Biochemist: Which surface of the target does this nanobody cover? The target is an ANR family transcriptional regulator from Pantoea rodasii, possibly a single domain of it.

Target sequence: MWDPAKANHMNQFARYAIGASRLEREGLFKQAAELWEKAYASPCGADNRHWAEARYDRCAYVSGLRRTDISERKAV

Starting nanobody: EVQLAESGGGLVEPGGSLRLSCAASGRGFLLYDMGWGRQAPGKQRELVATITSDGSTKYVDSVKGRFTISRDNAKNTVYLQMNSLKPEDTAVYYCNAIRRRSGIPTINSWGQGTQVTVSS

Co-folded model of the target and the binder:
Amino acid sequence: MWDPAKANHMNQFARYAIGASRLEREGLFKQAAELWEKAYASPCGADNRHWAEARYDRCAYVSGLRRTDISERKAV
Amino acid sequence: EVQLAESGGGLVEPGGSLRLSCAASGRGFLLYDMGWGRQAPGKQRELVATITSDGSTKYVDSVKGRFTISRDNAKNTVYLQMNSLKPEDTAVYYCNAIRRRSGIPTINSWGQGTQVTVSS
């Protein structure tokens, strides 16, 4: 049965992941990480959960570089 | 990464109860599996209870039926309800946060600890 009432529905995981991906492309990595965390916590399959975790880690890492530049930690 | 702060320890008589709390601050709490460890004088630290991000729990045999771990993901908080306490439960109790990822070193963080003493 085709379901005309549900043609464009997105689940909670997809909504967070799409928003996070858009923010990543815009360079807003702190905000993207927040949405990836929420995607990770949403009901989803194992592959999507791993994907969201990987994207969270990347975005969180990149968001930290602007303050702490690797060269500022050269003493270590 | 998360920073962990324990509270709720104290002195209690055998058979008594205590509720420990662990406040996690920082980012990514939902990505961590959480736990409670303890270290008695002269002994190595042992993990006694764990809870995954989706709420699955595990306990060591010595505390099963007496201790209950729980988490409140909205408050970034983990609890340990300790009932029917025994003198052998005397230890410093530490909150633990773990992330395990394939091919990447495990992140394993501990708090500062809270003293629990079960004694006369």

Structural biologist: It covers a helical face that mixes tyrosines and small nonpolar residues with charged ones. On the target, E37, Y40, A41 and Y56 form a partly greasy patch, E53 and D57 supply negative charge, and R49 and H50 sit nearby. The nanobody's CDR1 lies on the patch: the backbones of F29 and L30 hydrogen-bond to E37, the backbone of G28 to Y56, and the L30 and L31 side chains pack there. From CDR3, R99 and R101 form salt bridges with the acids. Numbering simply runs along each chain. Structures and binding effects alike are computed, not measured, and may be mistaken.

Biochemist: The first round makes four mutations to the starting design, our first baseline: G28N, F29D and L31D in CDR1, and S53M in CDR2. What is at stake?

Structural biologist: G28 and F29 make their backbone hydrogen bonds to the target's Y56 and E37, L31 packs on Y40, E53 and Y56, and S53 only grazes Y40. Predicted binding is strongly reduced, so the baseline stays. The model no longer settles on a reliable pose, which leaves no new contacts to read. Two new acids near the target's E37 and E53 probably repel them, though the four mutations can't be separated.

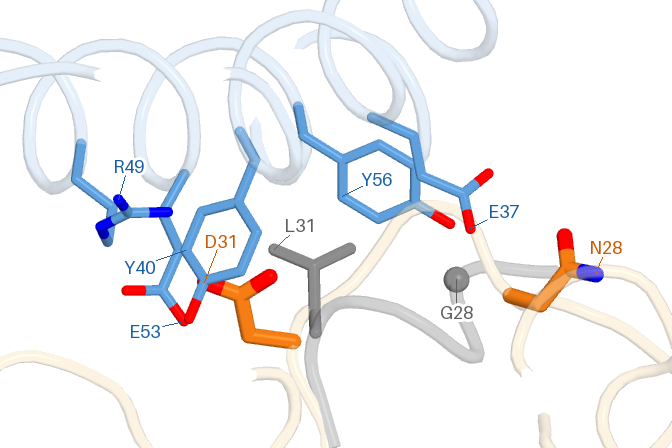
Close-up of L31D and G28N laid onto the earlier design's pose, with the old side chains gray, the new ones orange and target residues E37, Y40, R49, E53 and Y56 blue. The close-ups each come from a single predicted structure, whose polar contacts are dashed; a bond that most other predictions lack is treated as absent in the text.

Biochemist: Next, R27M in CDR1, S53Y in CDR2, and S102R and N108Q in CDR3. R27 hydrogen-bonds to the target's S63, S53 grazes Y40, and the other two have no steady target contact. What happens?

Structural biologist: Predicted binding is improved, and this variant becomes the baseline. M27 now packs on the target's Y56, while Y53 packs on Y40 and R49 and hydrogen-bonds to R49. R102 just reaches H50, and Q108 still touches nothing steadily. Tyrosine offers far more surface than serine, plausibly a help here, but the gain belongs to the set.

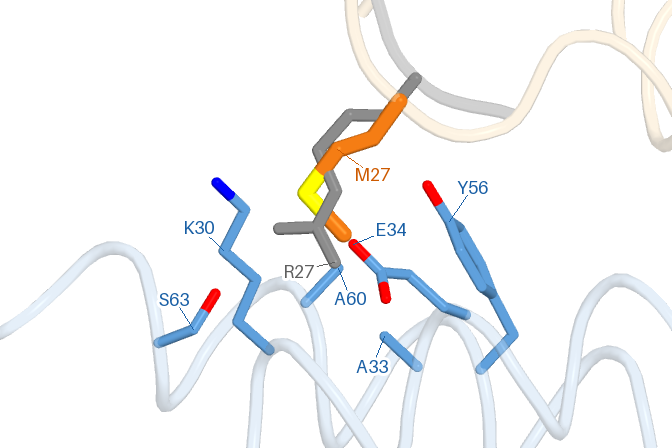
Close-up of R27M, with target residues K30, A33, E34, Y56, A60 and S63.

Biochemist: On that baseline, the mutations are G28L, F29A, Y53Q and R99K. The last keeps its positive charge. Does the set hold?

Structural biologist: The old residues supply the backbone hydrogen bonds to Y56 and E37, the Y53 contacts with Y40 and R49, and the R99 salt bridges to E53 and D57. The predicted effect is negative, and large; the baseline is kept. No dependable interface emerges. Glutamine lacks tyrosine's aromatic ring, which may cost packing at position 53, but the blame can't be divided among the four.

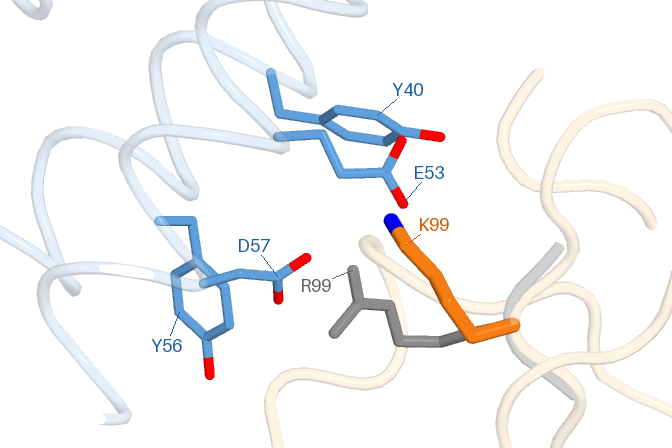
Close-up of R99K laid onto the earlier design's pose, with target residues Y40, E53, Y56 and D57.

Biochemist: Now a single mutation, L31F. The leucine packs on the target's E37, Y40, E53 and Y56. Would a ring among those tyrosines do as well?

Structural biologist: Not according to the model: predicted binding falls sharply, and L31 stays in the baseline. The variant's placement is too uncertain to list contacts. Since nothing else changes, the loss traces to this position. Phenylalanine is bulkier than leucine, so the likely problem is room rather than greasiness.

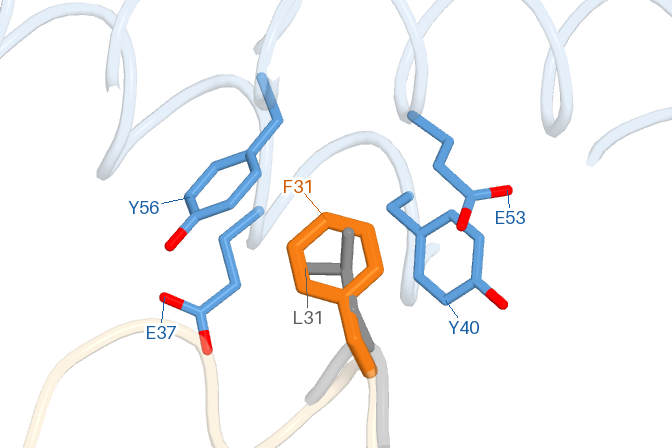
Close-up of L31F, with target residues E37, Y40, E53 and Y56.

Biochemist: The next round combines Y53L in CDR2 with R99S, R102F and I107T in CDR3. What do the old residues do?

Structural biologist: Y53 packs on Y40 and R49 and hydrogen-bonds to R49, R99 bridges E53 and D57, R102 lightly meets H50, and I107 has no steady contact. Predicted binding is greatly reduced, and the baseline is unchanged. The new residues have no trustworthy contacts. Serine can't replace arginine's charge opposite two acids, a probable contributor among four mutations.

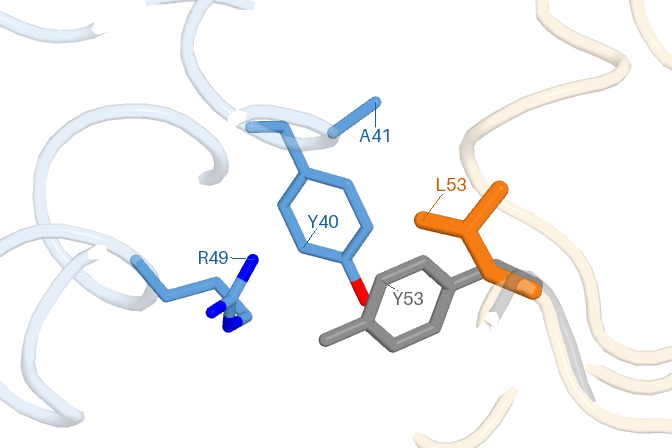
Close-up of Y53L laid onto the earlier design's pose, with target residues Y40, A41 and R49.

Biochemist: F29N comes alone. The listed contact of F29 is a backbone hydrogen bond to the target's E37, which asparagine also has the backbone to make. Does the side chain matter?

Structural biologist: It seems to. The predicted effect is strongly negative, F29 remains in the baseline, and the binding pose is no longer well defined. The listed contact alone doesn't explain this. Perhaps the large nonpolar side chain helps the loop keep its shape, a role polar asparagine would fill poorly.

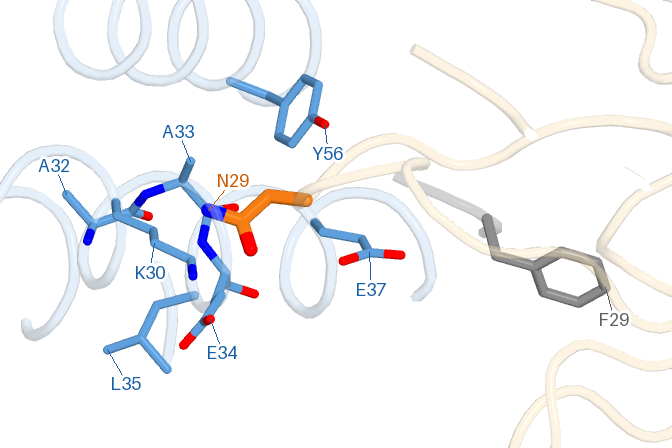
Close-up of F29N laid onto the earlier design's pose, with target residues K30, A32, A33, E34, L35, E37 and Y56.

Biochemist: L30V is another single mutation, and a mild one. L30 packs on the target's E37 and A41, and its backbone hydrogen-bonds to E37. Is valine enough?

Structural biologist: Predicted binding is much reduced, so the baseline keeps leucine. No firm set of contacts replaces the old one. Valine is equally nonpolar but smaller, so it may fill the space beside A41 less well.

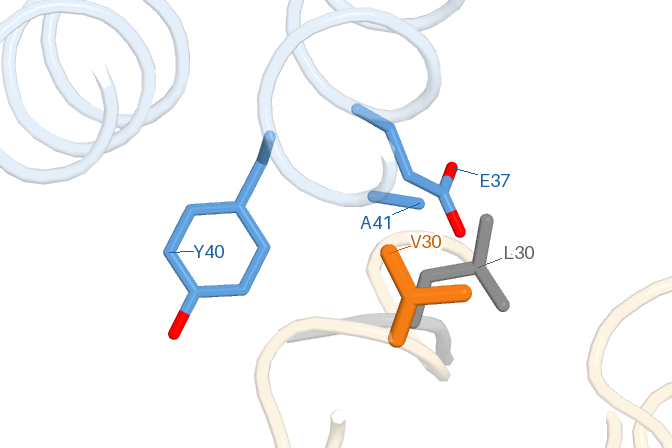
Close-up of L30V, with target residues E37, Y40 and A41.

Biochemist: M27R restores the starting residue at position 27, leaving the rest of the baseline alone. M27 packs on the target's Y56. What does the reversal do?

Structural biologist: Predicted binding drops steeply, and M27 stays. The model can't place this variant with assurance. Arginine swaps a nonpolar side chain for a charged one, which may suit the spot beside Y56 less. That is only a partial explanation, because the starting design carries R27 and still has a defined interface. The preference may depend on the surrounding mutations.

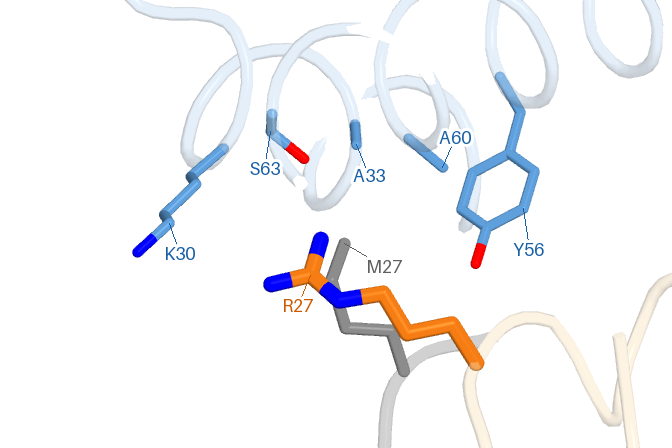
Close-up of M27R, with target residues K30, A33, Y56, A60 and S63.

Biochemist: D33T is in CDR1, but D33 has no steady contact with the target. Can it matter?

Structural biologist: Here predicted binding is improved, and the T33 variant becomes the baseline. T33 doesn't touch the target steadily either. The gains are elsewhere: the nanobody's Y53 now also packs on A41, and R101 packs on E53. Losing a negative charge may subtly resettle the loops, but the contacts don't show how.

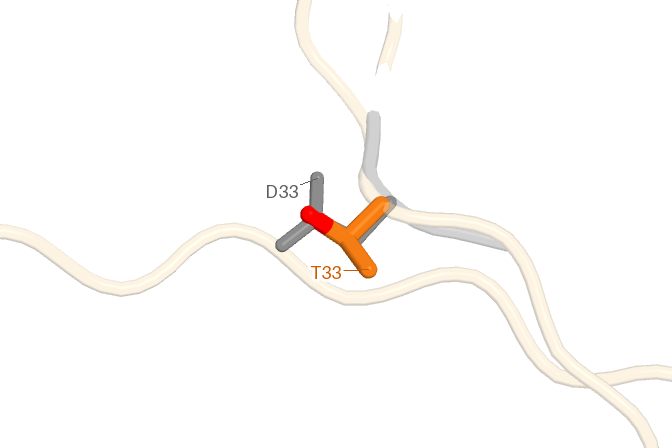
Close-up of D33T, with no target residue close enough to be drawn.

Biochemist: With T33 in place, L30F enlarges the residue that packs on E37 and A41 and whose backbone hydrogen-bonds to E37. Does more greasy surface help?

Structural biologist: The predicted effect is negative and large, leaving the baseline as it was. The new ring has no reliable position. Valine is smaller than leucine and phenylalanine larger, yet both fare badly, which suggests that this spot is selective for size as well as for nonpolar character.

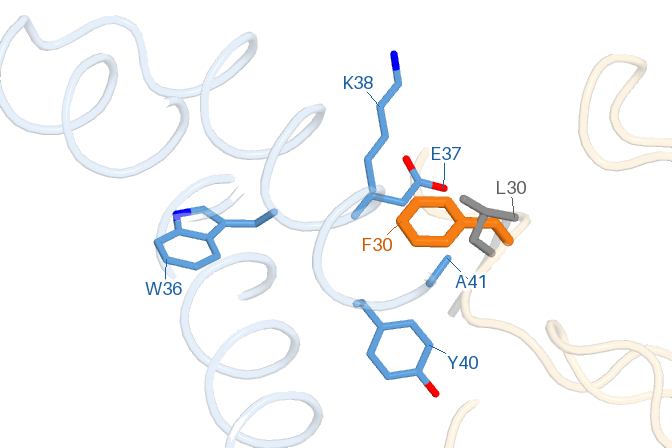
Close-up of L30F laid onto the earlier design's pose, with target residues W36, E37, K38, Y40 and A41.

Biochemist: Next come G28F and F29Y in CDR1 with R99K and R101E in CDR3. G28 and F29 hold Y56 and E37 through their backbones, R99 bridges E53 and D57, and R101 packs on E53 and bridges D57. How does the set fare?

Structural biologist: Predicted binding is severely reduced; the baseline stands. The old interface has no clear successor. R101E puts a negative charge where the target already has E53 and D57, so repulsion is a reasonable suspect, though not an isolated cause.

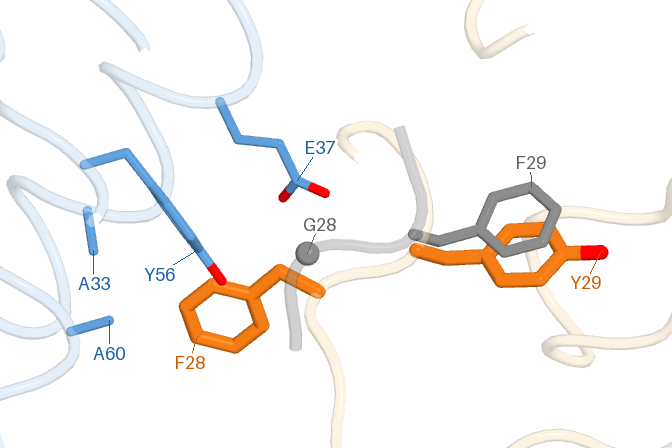
Close-up of G28F and F29Y, with target residues A33, E37, Y56 and A60.

Biochemist: Another set of four: F29L, L31P, Y53I and R99G. What do they replace?

Structural biologist: They replace F29's backbone hydrogen bond to E37, L31's packing on Y40 and Y56, Y53's contacts with Y40, A41 and R49, and R99's salt bridges to E53 and D57. Predicted binding is again far below the baseline, which carries on. No contacts can be assigned with confidence. Glycine has no side chain to answer the two acids, a likely cost, but the others may contribute equally.

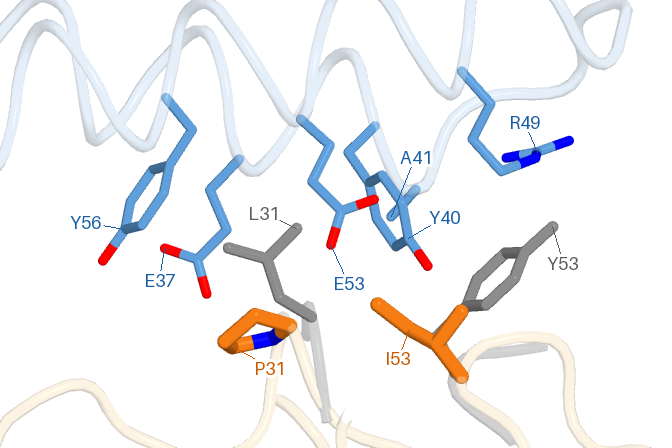
Close-up of L31P and Y53I laid onto the earlier design's pose, with target residues E37, Y40, A41, R49, E53 and Y56.

Biochemist: I104A trims a CDR3 residue that has no steady target contact. What does the smaller side chain do?

Structural biologist: Predicted binding is improved, and A104 joins the baseline. A104 itself makes no steady contact, but the nanobody's R102 now packs on the target's H50. Less bulk in CDR3 may let the loop settle differently, an indirect effect that the contacts suggest but don't prove.

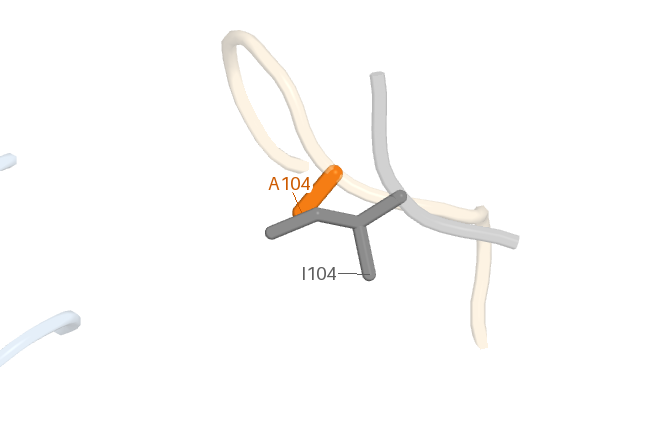
Close-up of I104A, with no target residue close enough to be drawn.

Biochemist: On this baseline, the mutations are M27R, Y53S, R99S and A104G. M27 packs on K30 and Y56; Y53 packs on Y40, A41 and R49 and hydrogen-bonds to R49; R99 packs on E53 and bridges E53 and D57; A104 touches nothing steadily. The result?

Structural biologist: A large loss in predicted binding, so the baseline holds. Its contacts have no dependable replacements. R27 would bring a positive charge near the target's K30, while S99 gives up one facing the acids. Both are plausible costs, but neither is isolated.

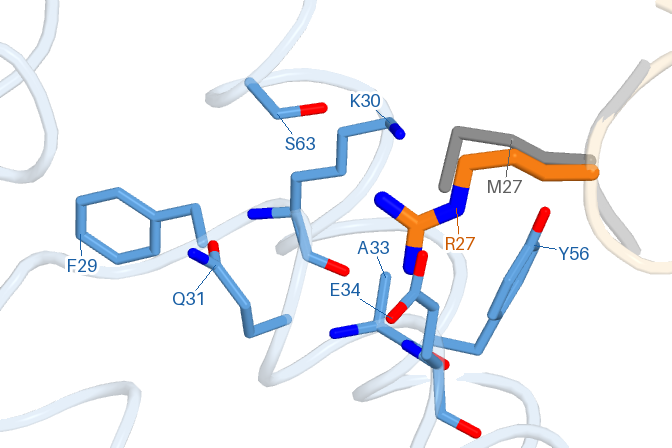
Close-up of M27R laid onto the earlier design's pose, with target residues F29, K30, Q31, A33, E34, Y56 and S63.

Biochemist: M27L now comes with R99Y, R101Y and R102Y. M27 packs on K30 and Y56, R99 and R101 serve E53 and D57, and R102 bridges D47 and packs on H50. Can tyrosines stand in for arginines?

Structural biologist: The model says no for this set: predicted binding is drastically reduced, and the baseline remains. The tyrosines gain no identifiable partners. They can pack and hydrogen-bond but lack the positive charge for salt bridges with D47, E53 and D57, the likeliest reason. M27L can't be judged separately.

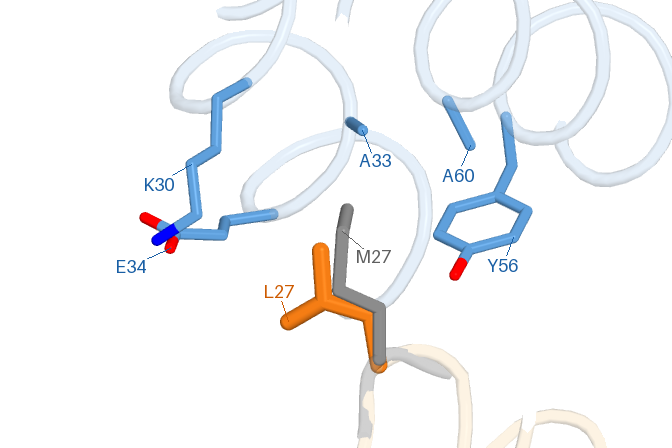
Close-up of M27L laid onto the earlier design's pose, with target residues K30, A33, E34, Y56 and A60.

Biochemist: F29I is a single mutation that keeps position 29 nonpolar. F29's backbone hydrogen-bonds to E37. Is nonpolar character sufficient?

Structural biologist: Apparently not, since predicted binding is strongly reduced and the baseline keeps F29. The pose becomes unreliable. The backbone contact doesn't account for it, but isoleucine lacks an aromatic ring, which may be what the loop needs.

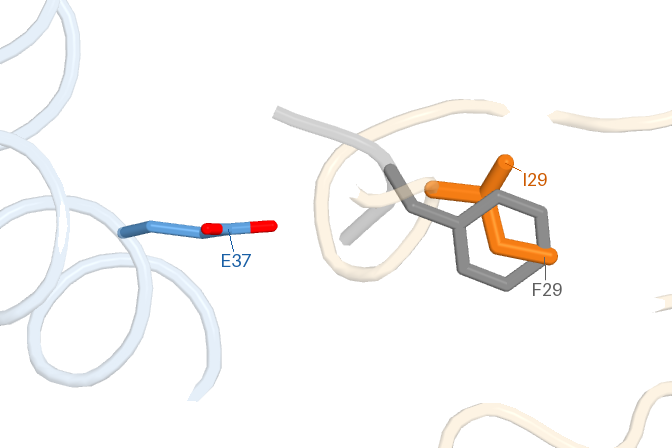
Close-up of F29I laid onto the earlier design's pose, with target residue E37.

Biochemist: The next set is G28K, Y53D, R99I and R102L. G28's backbone holds Y56, Y53 packs on Y40, A41 and R49 and hydrogen-bonds to R49, R99 serves E53 and D57, and R102 serves D47 and H50. What follows?

Structural biologist: The predicted effect is strongly negative, and the baseline is untouched. No credible contacts take over. Isoleucine and leucine remove two positive charges that face target acids, a probable part of the loss, with the shares unknown.

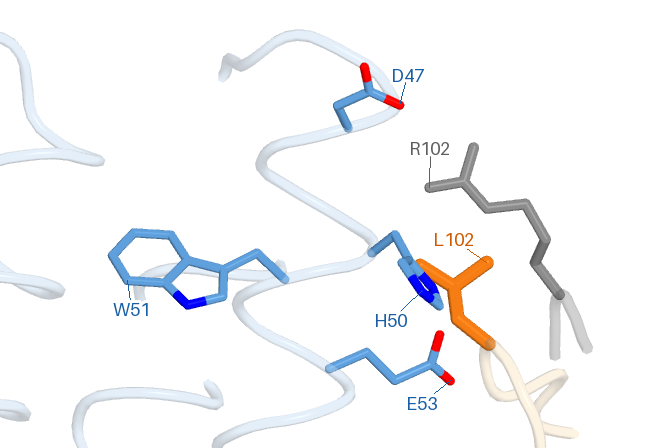
Close-up of R102L laid onto the earlier design's pose, with target residues D47, H50, W51 and E53.

Biochemist: So which design leads at the end?

Structural biologist: The baseline set by I104A. It differs from the start by R27M, D33T, S53Y, S102R, I104A and N108Q, and its predicted binding is far better.

Final nanobody: EVQLAESGGGLVEPGGSLRLSCAASGMGFLLYTMGWGRQAPGKQRELVATITYDGSTKYVDSVKGRFTISRDNAKNTVYLQMNSLKPEDTAVYYCNAIRRRRGAPTIQSWGQGTQVTVSS

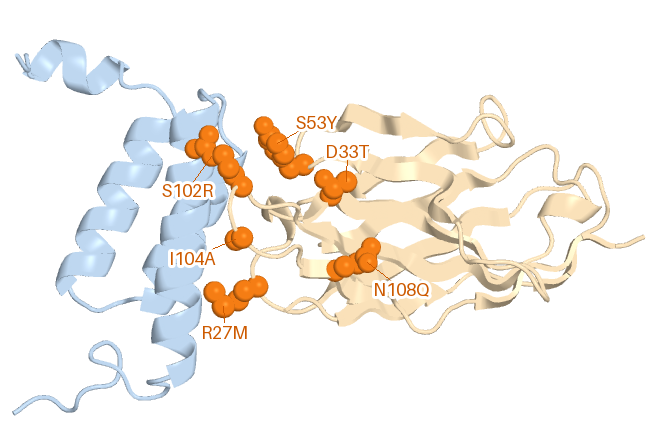
The whole final complex, with the target pale blue, the nanobody pale orange and the side chains that differ from the start as orange spheres.

Biochemist: What does this target want from a binder?

Structural biologist: The predictions favor a snug, nonpolar CDR1 over E37, Y40, A41 and Y56. The clearest evidence comes from single mutations: leucine at 30 over valine or phenylalanine, leucine at 31 over phenylalanine, phenylalanine at 29 over asparagine or isoleucine, and, in the later background, methionine at 27 over arginine. G28 is best left alone, though its replacements were only tried in sets.

Around that core, the model favors arginines at 99, 101 and 102 facing D47, E53 and D57, and a tyrosine at 53 meeting Y40, A41 and R49. Every set that replaces any of these residues loses predicted binding, but none isolates one position. Even lysine at 99 appears only in losing sets, so charge alone may not suffice there.

The things to avoid are acids facing E37, E53 and D57, and swaps in CDR1 that look conservative but change size or shape. Positions without target contact still deserve attention: D33T and I104A each improve predicted binding alone, probably by indirect effects on the loops.